The surface this binder covers is mostly beta strand, with histidines set among small and nonpolar side chains. It belongs to the S-adenosylmethionine decarboxylase proenzyme from Neolewinella, and the binder is a helical miniprotein of 91 residues. All structures and outcomes here are computed predictions, and real binding may differ.

Target sequence: MPAPKSFPLPPGTKVLGRHVHLDLYECTAGILSAPADSERILNAAAHEMNATIVGSHFHAFNPHGVSGVVVIAESHLTVHTWPEHNYAAIDIFSCGDLDLDAGIKLLIAEFGARRHYLAAFDRGWVNDHSSGG

Starting binder: DNNISPSLAERAAEYLRRELPKLSPYEQQEYQQALKALENRAEGSVILLPLLIALSYIGPPEQRKLVAEIAKAGSIPDKFKALERFVDAAN

Predicted starting complex, target first:
């Protein structure tokens, strides 16, 4: 995962999580239309990352497109699909020790994306005492 | 019925507005999307998307319990029952 750019932080600041933006292009025909396919693939990715899956919610839009979220113990994965463009936008927000690379590889493979774009950065800069955990 | 009741939508929006000033700019964006869906009384399945995303960021224990209850509930009406119990306790 790429490191964030340099940013001076006040004393006591910590980073709560890491955010991944994954754009998938030229996906397998049909894979982006049914919410069941996106649900299966995102749940599989969460499992591949060693996340604890809490549950999920997916919605199919009329006339097309799927949006969904898989809630994990420490955050979530999301997807928005544009089947008419063979494009999916995926976000992963994660605290701690998930194997993000494994999940990303599975997502690319299962959606059958021929091209992708990946960006990652830190999120949730807070005072250390608020981490509670 | 998969629609959120107007009263629950108003109470949930009140909770989100109360929490909004405490959040980072990134979290505020997600809360604003959830607020918009609630205030417009979007279809219940549509409301749940930004709501779960917004509430799944790191927060107090009772909010994390709510997220788990909503995510685990087997039907949209049951998800809204979980939301109702939470906002009634929070108000």

Every mutation is in the binder. Each mutant is made from, and compared with, the best design so far, called the reference.

What happens when Tyr26, in the second helix, changes to Glu? Predicted affinity falls sharply, and the model can no longer place the binder reliably. In the starting design, Tyr26 rests against the target's Arg123. Glutamate could in principle pair with arginine, but the result suggests that a charge is a poor substitute for the broad ring.

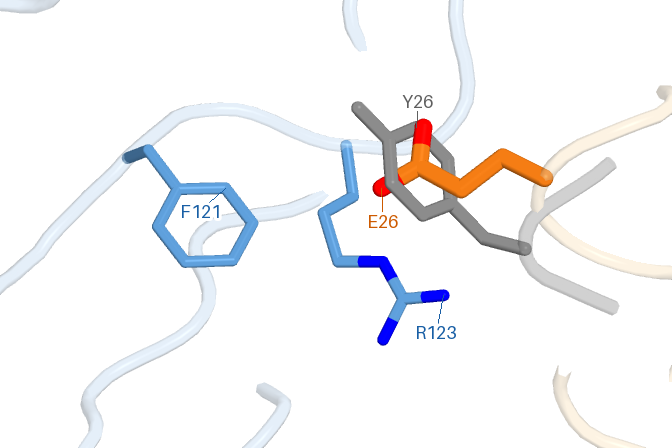
Tyr26 to Glu, laid onto the earlier pose near the target's Phe121 and Arg123, with the old side chain gray, the new one orange and target residues blue. Dashes in these pictures mark polar contacts in a single prediction; the discussion ignores those that don't recur across predictions.

How does the binder fare with Tyr57 to Phe in the third helix, plus Gly59 to Ile and Pro60 to Asp in the following loop? Predicted affinity rises, and this mutant becomes the reference. Phe57 keeps the tyrosine's packing against the target's His76 and Phe93 and also reaches its Arg123. Ile59 now grazes the target's Cys95, while position 60 still has no lasting contact. The binder's Ser56 gives up its side-chain hydrogen bond to the target's His76. Removing the tyrosine hydroxyl may suit this aromatic patch, but the gain belongs to the three mutations together.

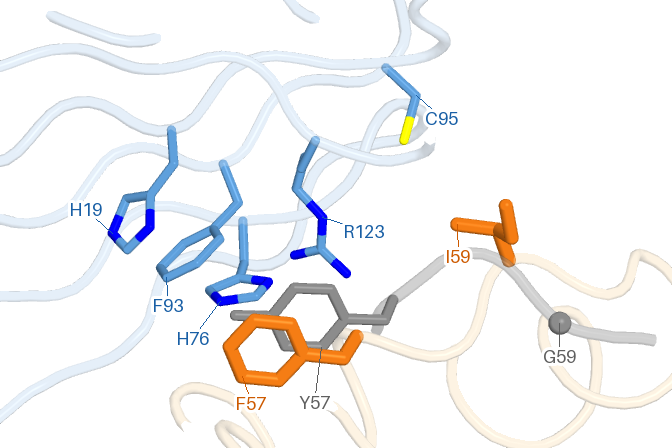
Tyr57 to Phe and Gly59 to Ile, with the target's His76, Phe93, Cys95 and Arg123.

What does Glu43 to Lys do in the loop before the third helix? It brings a large fall in predicted affinity. Glu43 only brushes the target's His59, and lysine makes no lasting contact at all. The binder's Phe57 also loses the target's Arg123. A positive charge may be unwelcome near the histidine, though so light a contact hardly explains the size of the fall.

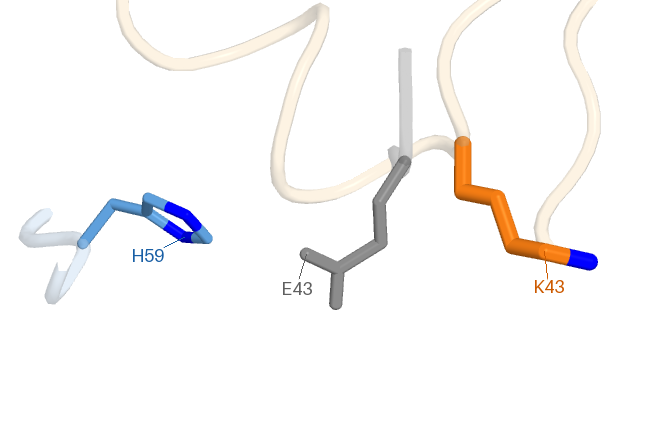
Glu43 to Lys beside the target's His59.

What follows from Ser45 to Ala in the third helix? Predicted affinity drops steeply. Ser45 hydrogen bonds to the target's His57 and His59, with a backbone bond to His57 as well, whereas alanine merely grazes His57. Elsewhere, the binder's Arg64 gains packing on the target's Glu74, and Phe57 parts from the target's Arg123. The serine hydroxyl appears to anchor this end of the helix to the histidines.

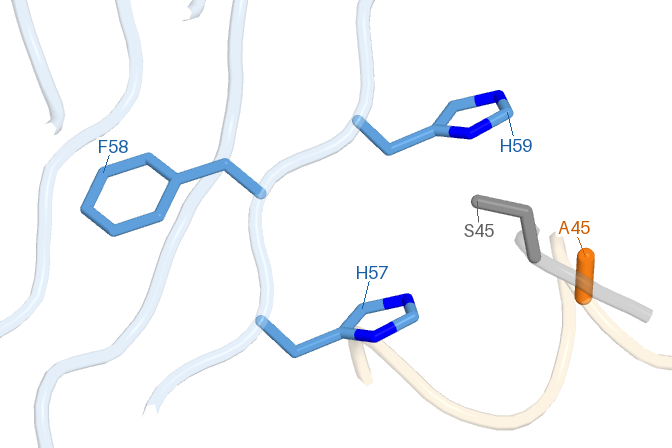
Ser45 to Ala, with the target's His57, Phe58 and His59.

What is the effect of Leu48 to Ile and Phe57 to Tyr in the third helix, with Arg64 to Gln in the fourth? Predicted affinity falls. Ile48 lies against the target's His57 just as leucine does. Tyr57 keeps the target's His76 and Phe93 but trades Arg123 for His19. In the reference, Arg64 hydrogen bonds to the backbone of the target's Ile72 and Ser75 and packs on Ser75, and the shorter, neutral glutamine keeps none of this. Smaller shifts include the binder's Ser56 swapping its backbone bond to the target's His76 for a side-chain bond. Losing the arginine is a plausible cause, but it is not tested alone.

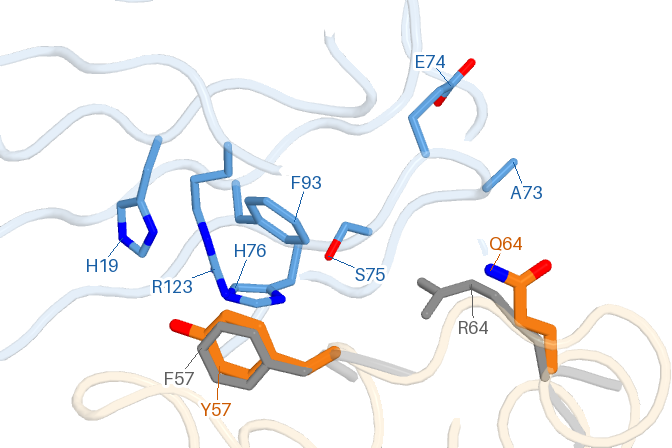
Phe57 to Tyr and Arg64 to Gln, with the target's His19, Ser75, His76, Phe93 and Arg123.

How about Glu43 to Gln, together with Arg64 to Phe and Ala68 to Ile in the fourth helix? Predicted affinity is much lower, and no trustworthy pose emerges. In the reference, Glu43 and Ala68 lightly touch the target's His59 and Val54, respectively. A phenylalanine side chain cannot supply the hydrogen bonds of Arg64, and isoleucine adds bulk beside Val54. Any of the three mutations could contribute.

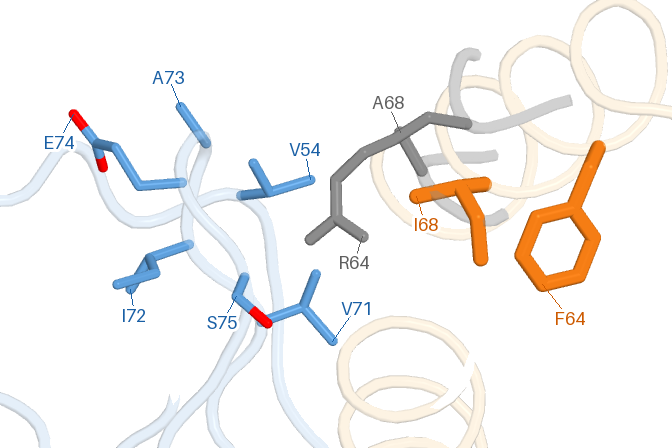
Arg64 to Phe and Ala68 to Ile, laid onto the earlier pose near the target's Val54, Ile72 and Ser75.

What happens with Ala71 to Thr in the fourth helix? Predicted affinity falls a long way, and the binder's placement becomes uncertain. The methyl group of Ala71 sits against the target's Gly55 and Val71. Glycine has no side chain, so a helix can approach the strand closely here, probably too closely to admit a branched threonine.

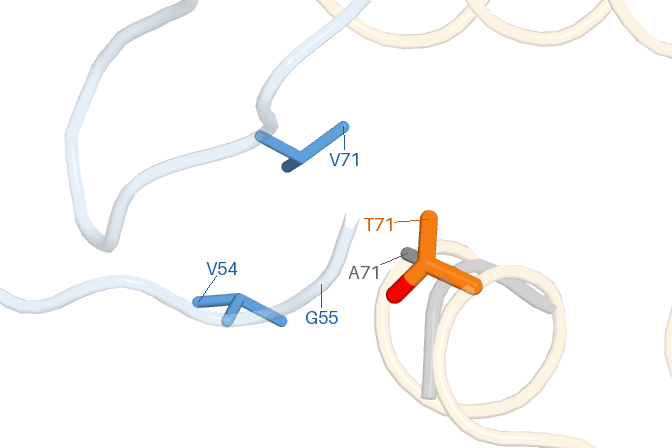
Ala71 to Thr, with the target's Val54, Gly55 and Val71.

How does Leu49 to His, in the third helix, compare with the reference? It lowers predicted affinity greatly. Leu49 lies across the target's His57, Phe61, Ser67 and Gly68. Histidine keeps Ser67 and Gly68 and reaches His80 but lets go of the other two, and the binder's Ser56 loses its backbone bond to the target's His76. A flat, polar ring seems to fill this spot less well than leucine.

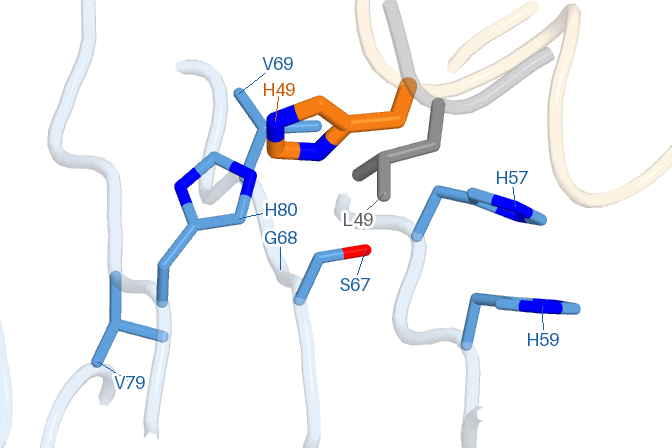
Leu49 to His, with the target's His57, Ser67, Gly68 and His80.

What comes of Ser45 to His, Leu49 to Tyr and Phe57 to Tyr, all in the third helix? The result is a large fall in predicted affinity. His45 still hydrogen bonds to the target's His59 but not to its His57. Tyr49 holds only the target's Ser67 and Gly68, and Tyr57 loses its Arg123. The binder's Val46 leaves the target's His59, while Tyr26 and Ile59 pick up the target's Arg123 and Leu16, respectively. The larger side chains may unseat the helix, although the effects cannot be separated.

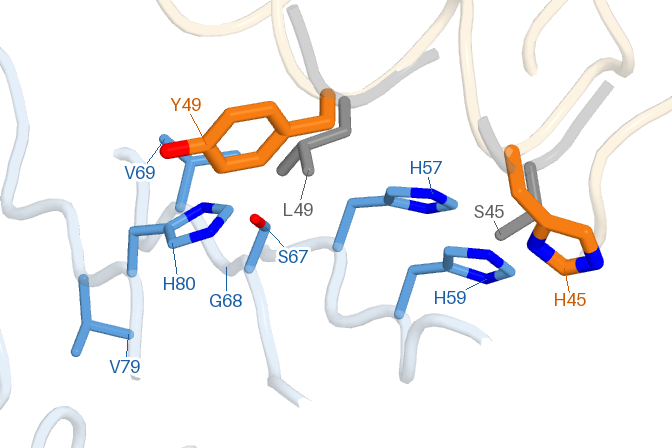
Leu49 to Tyr and Ser45 to His, with the target's His57, His59, Ser67 and Gly68.

What does Ala71 to Asn do in the fourth helix? Predicted affinity plunges, leaving no dependable pose. Asparagine puts a larger, polar group where alanine meets the target's Gly55 and Val71. It lacks threonine's branch next to the backbone, so the shared problem is more likely added size or polarity.

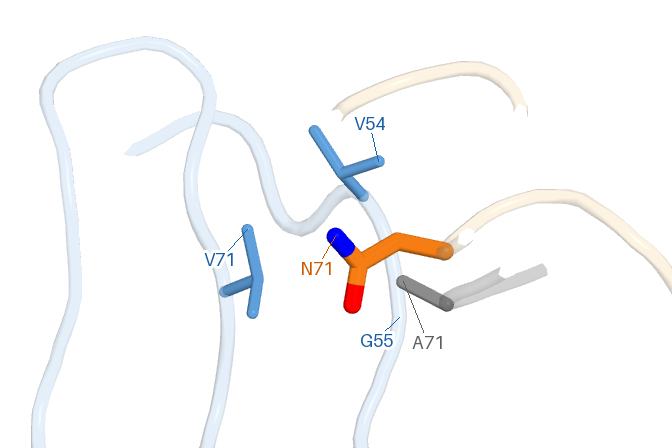
Ala71 to Asn, with the target's Val54, Gly55 and Val71.

How does the third helix respond to Ser56 to Glu? Predicted affinity falls heavily. The binder's Ser56 packs on the target's His76 and makes a backbone hydrogen bond with it, whereas glutamate lies against the target's nonpolar Val71. The neighboring Phe57 loses the target's His76 and Phe93, and the binder's Arg64 loses its bond to the target's Ile72. A long, charged side chain apparently disturbs the whole neighborhood.

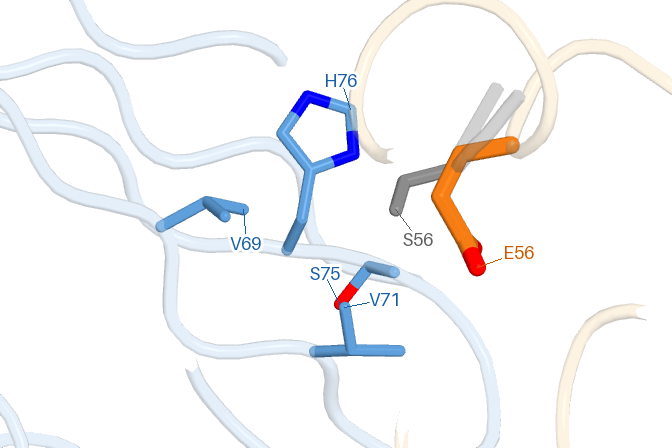
Ser56 to Glu, with the target's Val69, Val71, Ser75 and His76.

What is the outcome of Lys72 to Leu in the fourth helix? There is a steep fall in predicted affinity. Both side chains pack on the target's Val54, and the binder's Ser24 and Tyr26 even gain hydrogen bonds to the target's Arg123 and His19, respectively. The contacts do not explain this result.

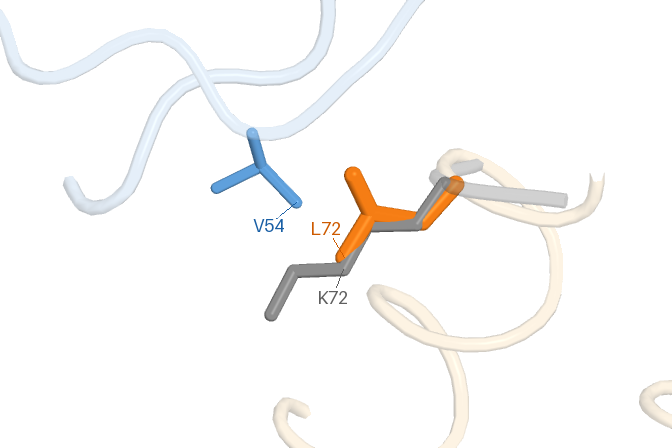
Lys72 to Leu beside the target's Val54.

What if Glu27 to Gln, in the second helix, is combined with Arg64 to Asn and Ala71 to Asp? Predicted affinity falls far below the reference, and the model settles on no clear pose. Neutral glutamine cannot keep the salt bridge between Glu27 and the target's Arg123. Asparagine is probably too short for the bonds of Arg64 to the target's backbone, and aspartate brings a charge against the target's Gly55 and Val71. Each is a possible cause.

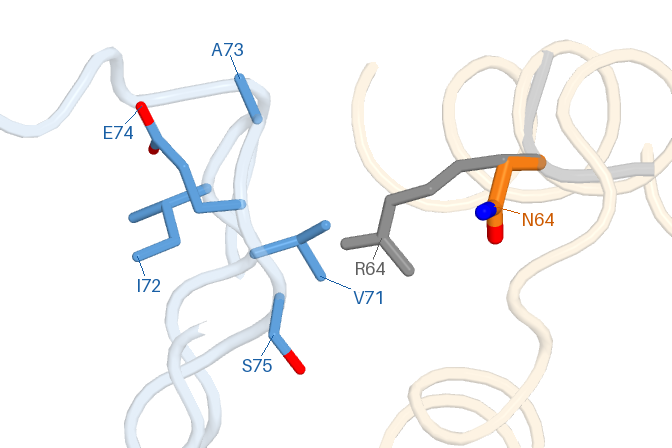
Arg64 to Asn, laid onto the earlier pose near the target's Ile72, Glu74 and Ser75.

What happens with Ala13 to Met in the first helix, plus Tyr26 to His and Glu30 to Ala in the second? Predicted affinity rises, making this mutant the reference. Tyr26 by now rests on the target's His19, and histidine does the same, which fits the idea that a ring suits this position better than glutamate. Positions 13 and 30 have no lasting target contact before or after. The contacts leave the gain unexplained, and no single mutation can take the credit.

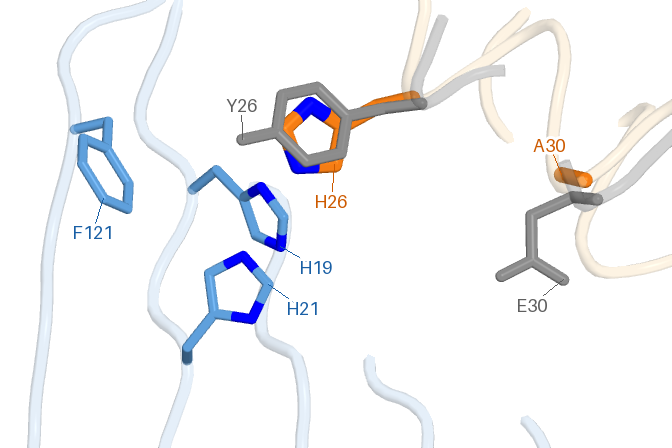
Tyr26 to His and Glu30 to Ala, with the target's His19, His21 and Phe121.

How do Leu48 to Glu, Leu49 to Val and Ala71 to Arg work together? They cut predicted affinity drastically, and the pose becomes unreliable. In the reference, Leu48 covers the target's His57, and Leu49 its Phe61, Ser67 and Gly68. The mutations make one leucine site charged, shorten the other and put a very long side chain against the target's Gly55 and Val71. Crowding there would fit the earlier mutants at position 71, but all three changes may matter.

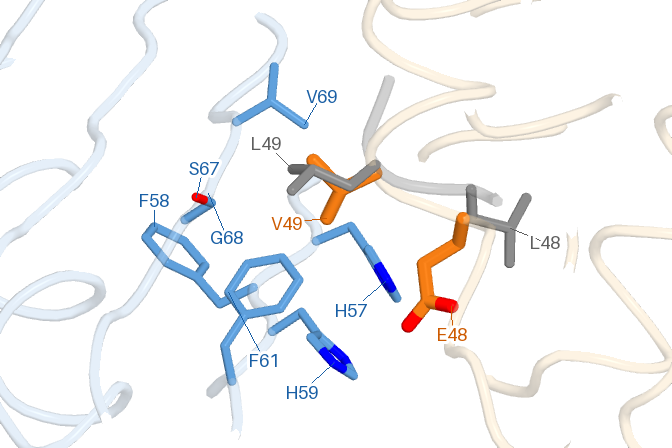
Leu49 to Val and Leu48 to Glu, laid onto the earlier pose near the target's His57, Phe61, Ser67 and Gly68.

What about Ile53 to Leu and Ser56 to Lys in the third helix, with Ala71 to Val? Predicted affinity drops far, with no convincing placement of the binder. Ile53 packs on the target's Val69 and Thr78, and leucine changes its shape while staying nonpolar. Lysine is long and charged where serine meets the target's His76, and valine adds bulk against the target's Gly55 and Val71. Positions 56 and 71 are sensitive on their own, so this mutant says little about Leu53.

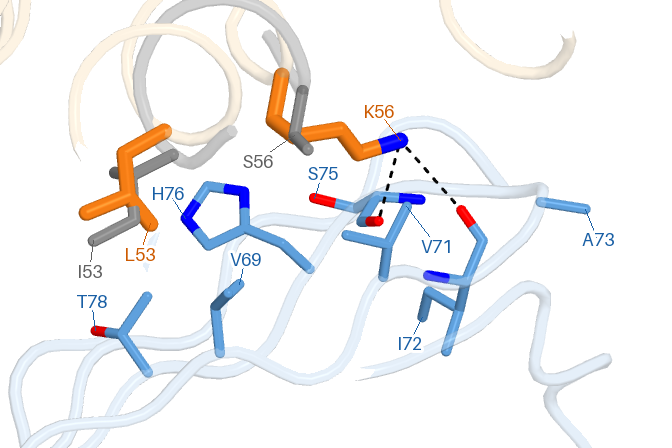
Ser56 to Lys and Ile53 to Leu, with the target's Val69, Val71, His76 and Thr78.

What does Pro50 to Asn do within the third helix? Predicted affinity rises strongly, and this mutant becomes the reference. Neither residue has a lasting contact with the target. Nearby, the binder's Glu43 now hydrogen bonds to the target's His59, and both Glu43 and Ser45 pack against it, although Leu49 loses the target's Phe61. Proline lacks the backbone NH that helical hydrogen bonding needs, so replacing it may let the helix settle better on the strands.

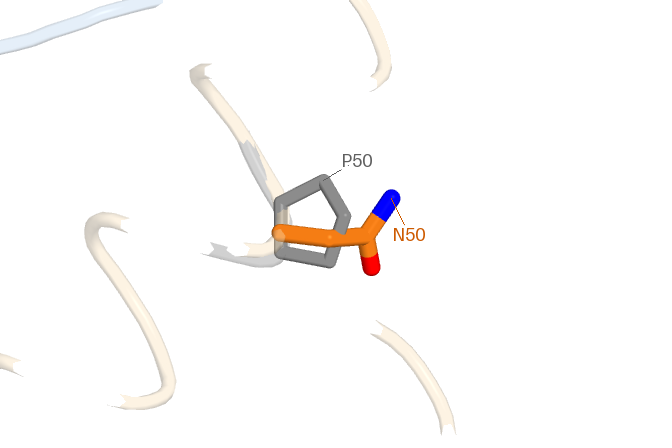
Pro50 to Asn, with no target residue close enough to be drawn.

How does the binder fare with Leu49 to Gln? Predicted affinity falls sharply. Leucine now spans the target's Ser67, Gly68 and Val69, while glutamine keeps only Ser67, to which it hydrogen bonds. The binder's Ser56 and Ala71 gain hydrogen bonds to the target's His76 and Ser56, respectively, but Glu43 loses its bond to the target's His59. The new polar contacts seem not to repay the lost nonpolar packing.

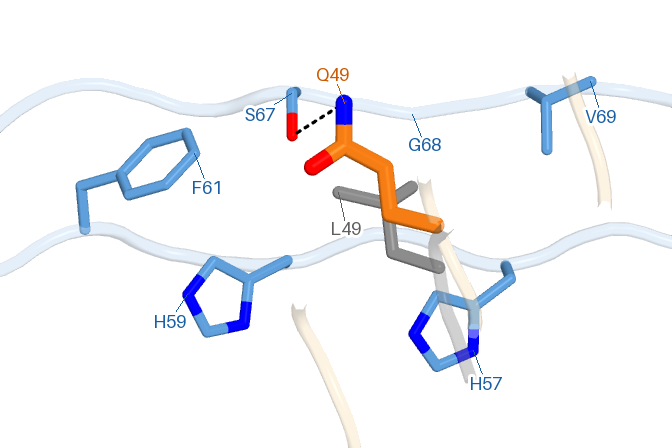
Leu49 to Gln, with the target's Ser67, Gly68 and Val69.

The best design overall is the reference that gains Pro50 to Asn. It also carries Tyr57 to Phe, Gly59 to Ile, Pro60 to Asp, Ala13 to Met, Tyr26 to His and Glu30 to Ala. Its predicted affinity is far above that of the starting binder, and its interface is modelled with confidence.

Final binder: DNNISPSLAERAMEYLRRELPKLSPHEQQAYQQALKALENRAEGSVILLNLLIALSFIIDPEQRKLVAEIAKAGSIPDKFKALERFVDAAN

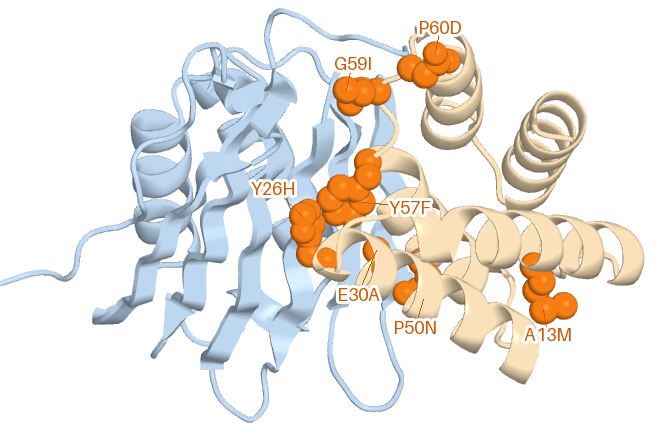
The whole final complex, with the target pale blue, the binder pale orange and the side chains that differ from the start as orange spheres.

Against this target, the predictions favor a proline-free third helix that lays nonpolar side chains across the strands. Binder Leu48 covers the target's His57, while Leu49, Leu52 and Ile53 together cover its Ser67, Gly68, Val69 and Thr78. Binder Phe57 meets the target's His76, Phe93 and Arg123. Small residues are favored at the close approaches: the binder's Ser56 at the target's His76, and the binder's Ala71 at the target's Gly55 and Val71.

Around this core, the predictions favor the binder's Ser45 bonding to the target's His57 and His59, with Glu43 also at His59. They keep binder Lys72 on the target's Val54 and a ring at binder position 26. On less direct evidence, they favor Arg64 reaching the target's backbone at Ile72 and Ser75, and Glu27 pairing with the target's Arg123. The binder changes they disfavor are anything larger than alanine at 71, a long charged side chain at 56, a polar or aromatic replacement at 49, loss of the hydroxyl at 45, glutamate at 26, lysine at 43 and leucine at 72.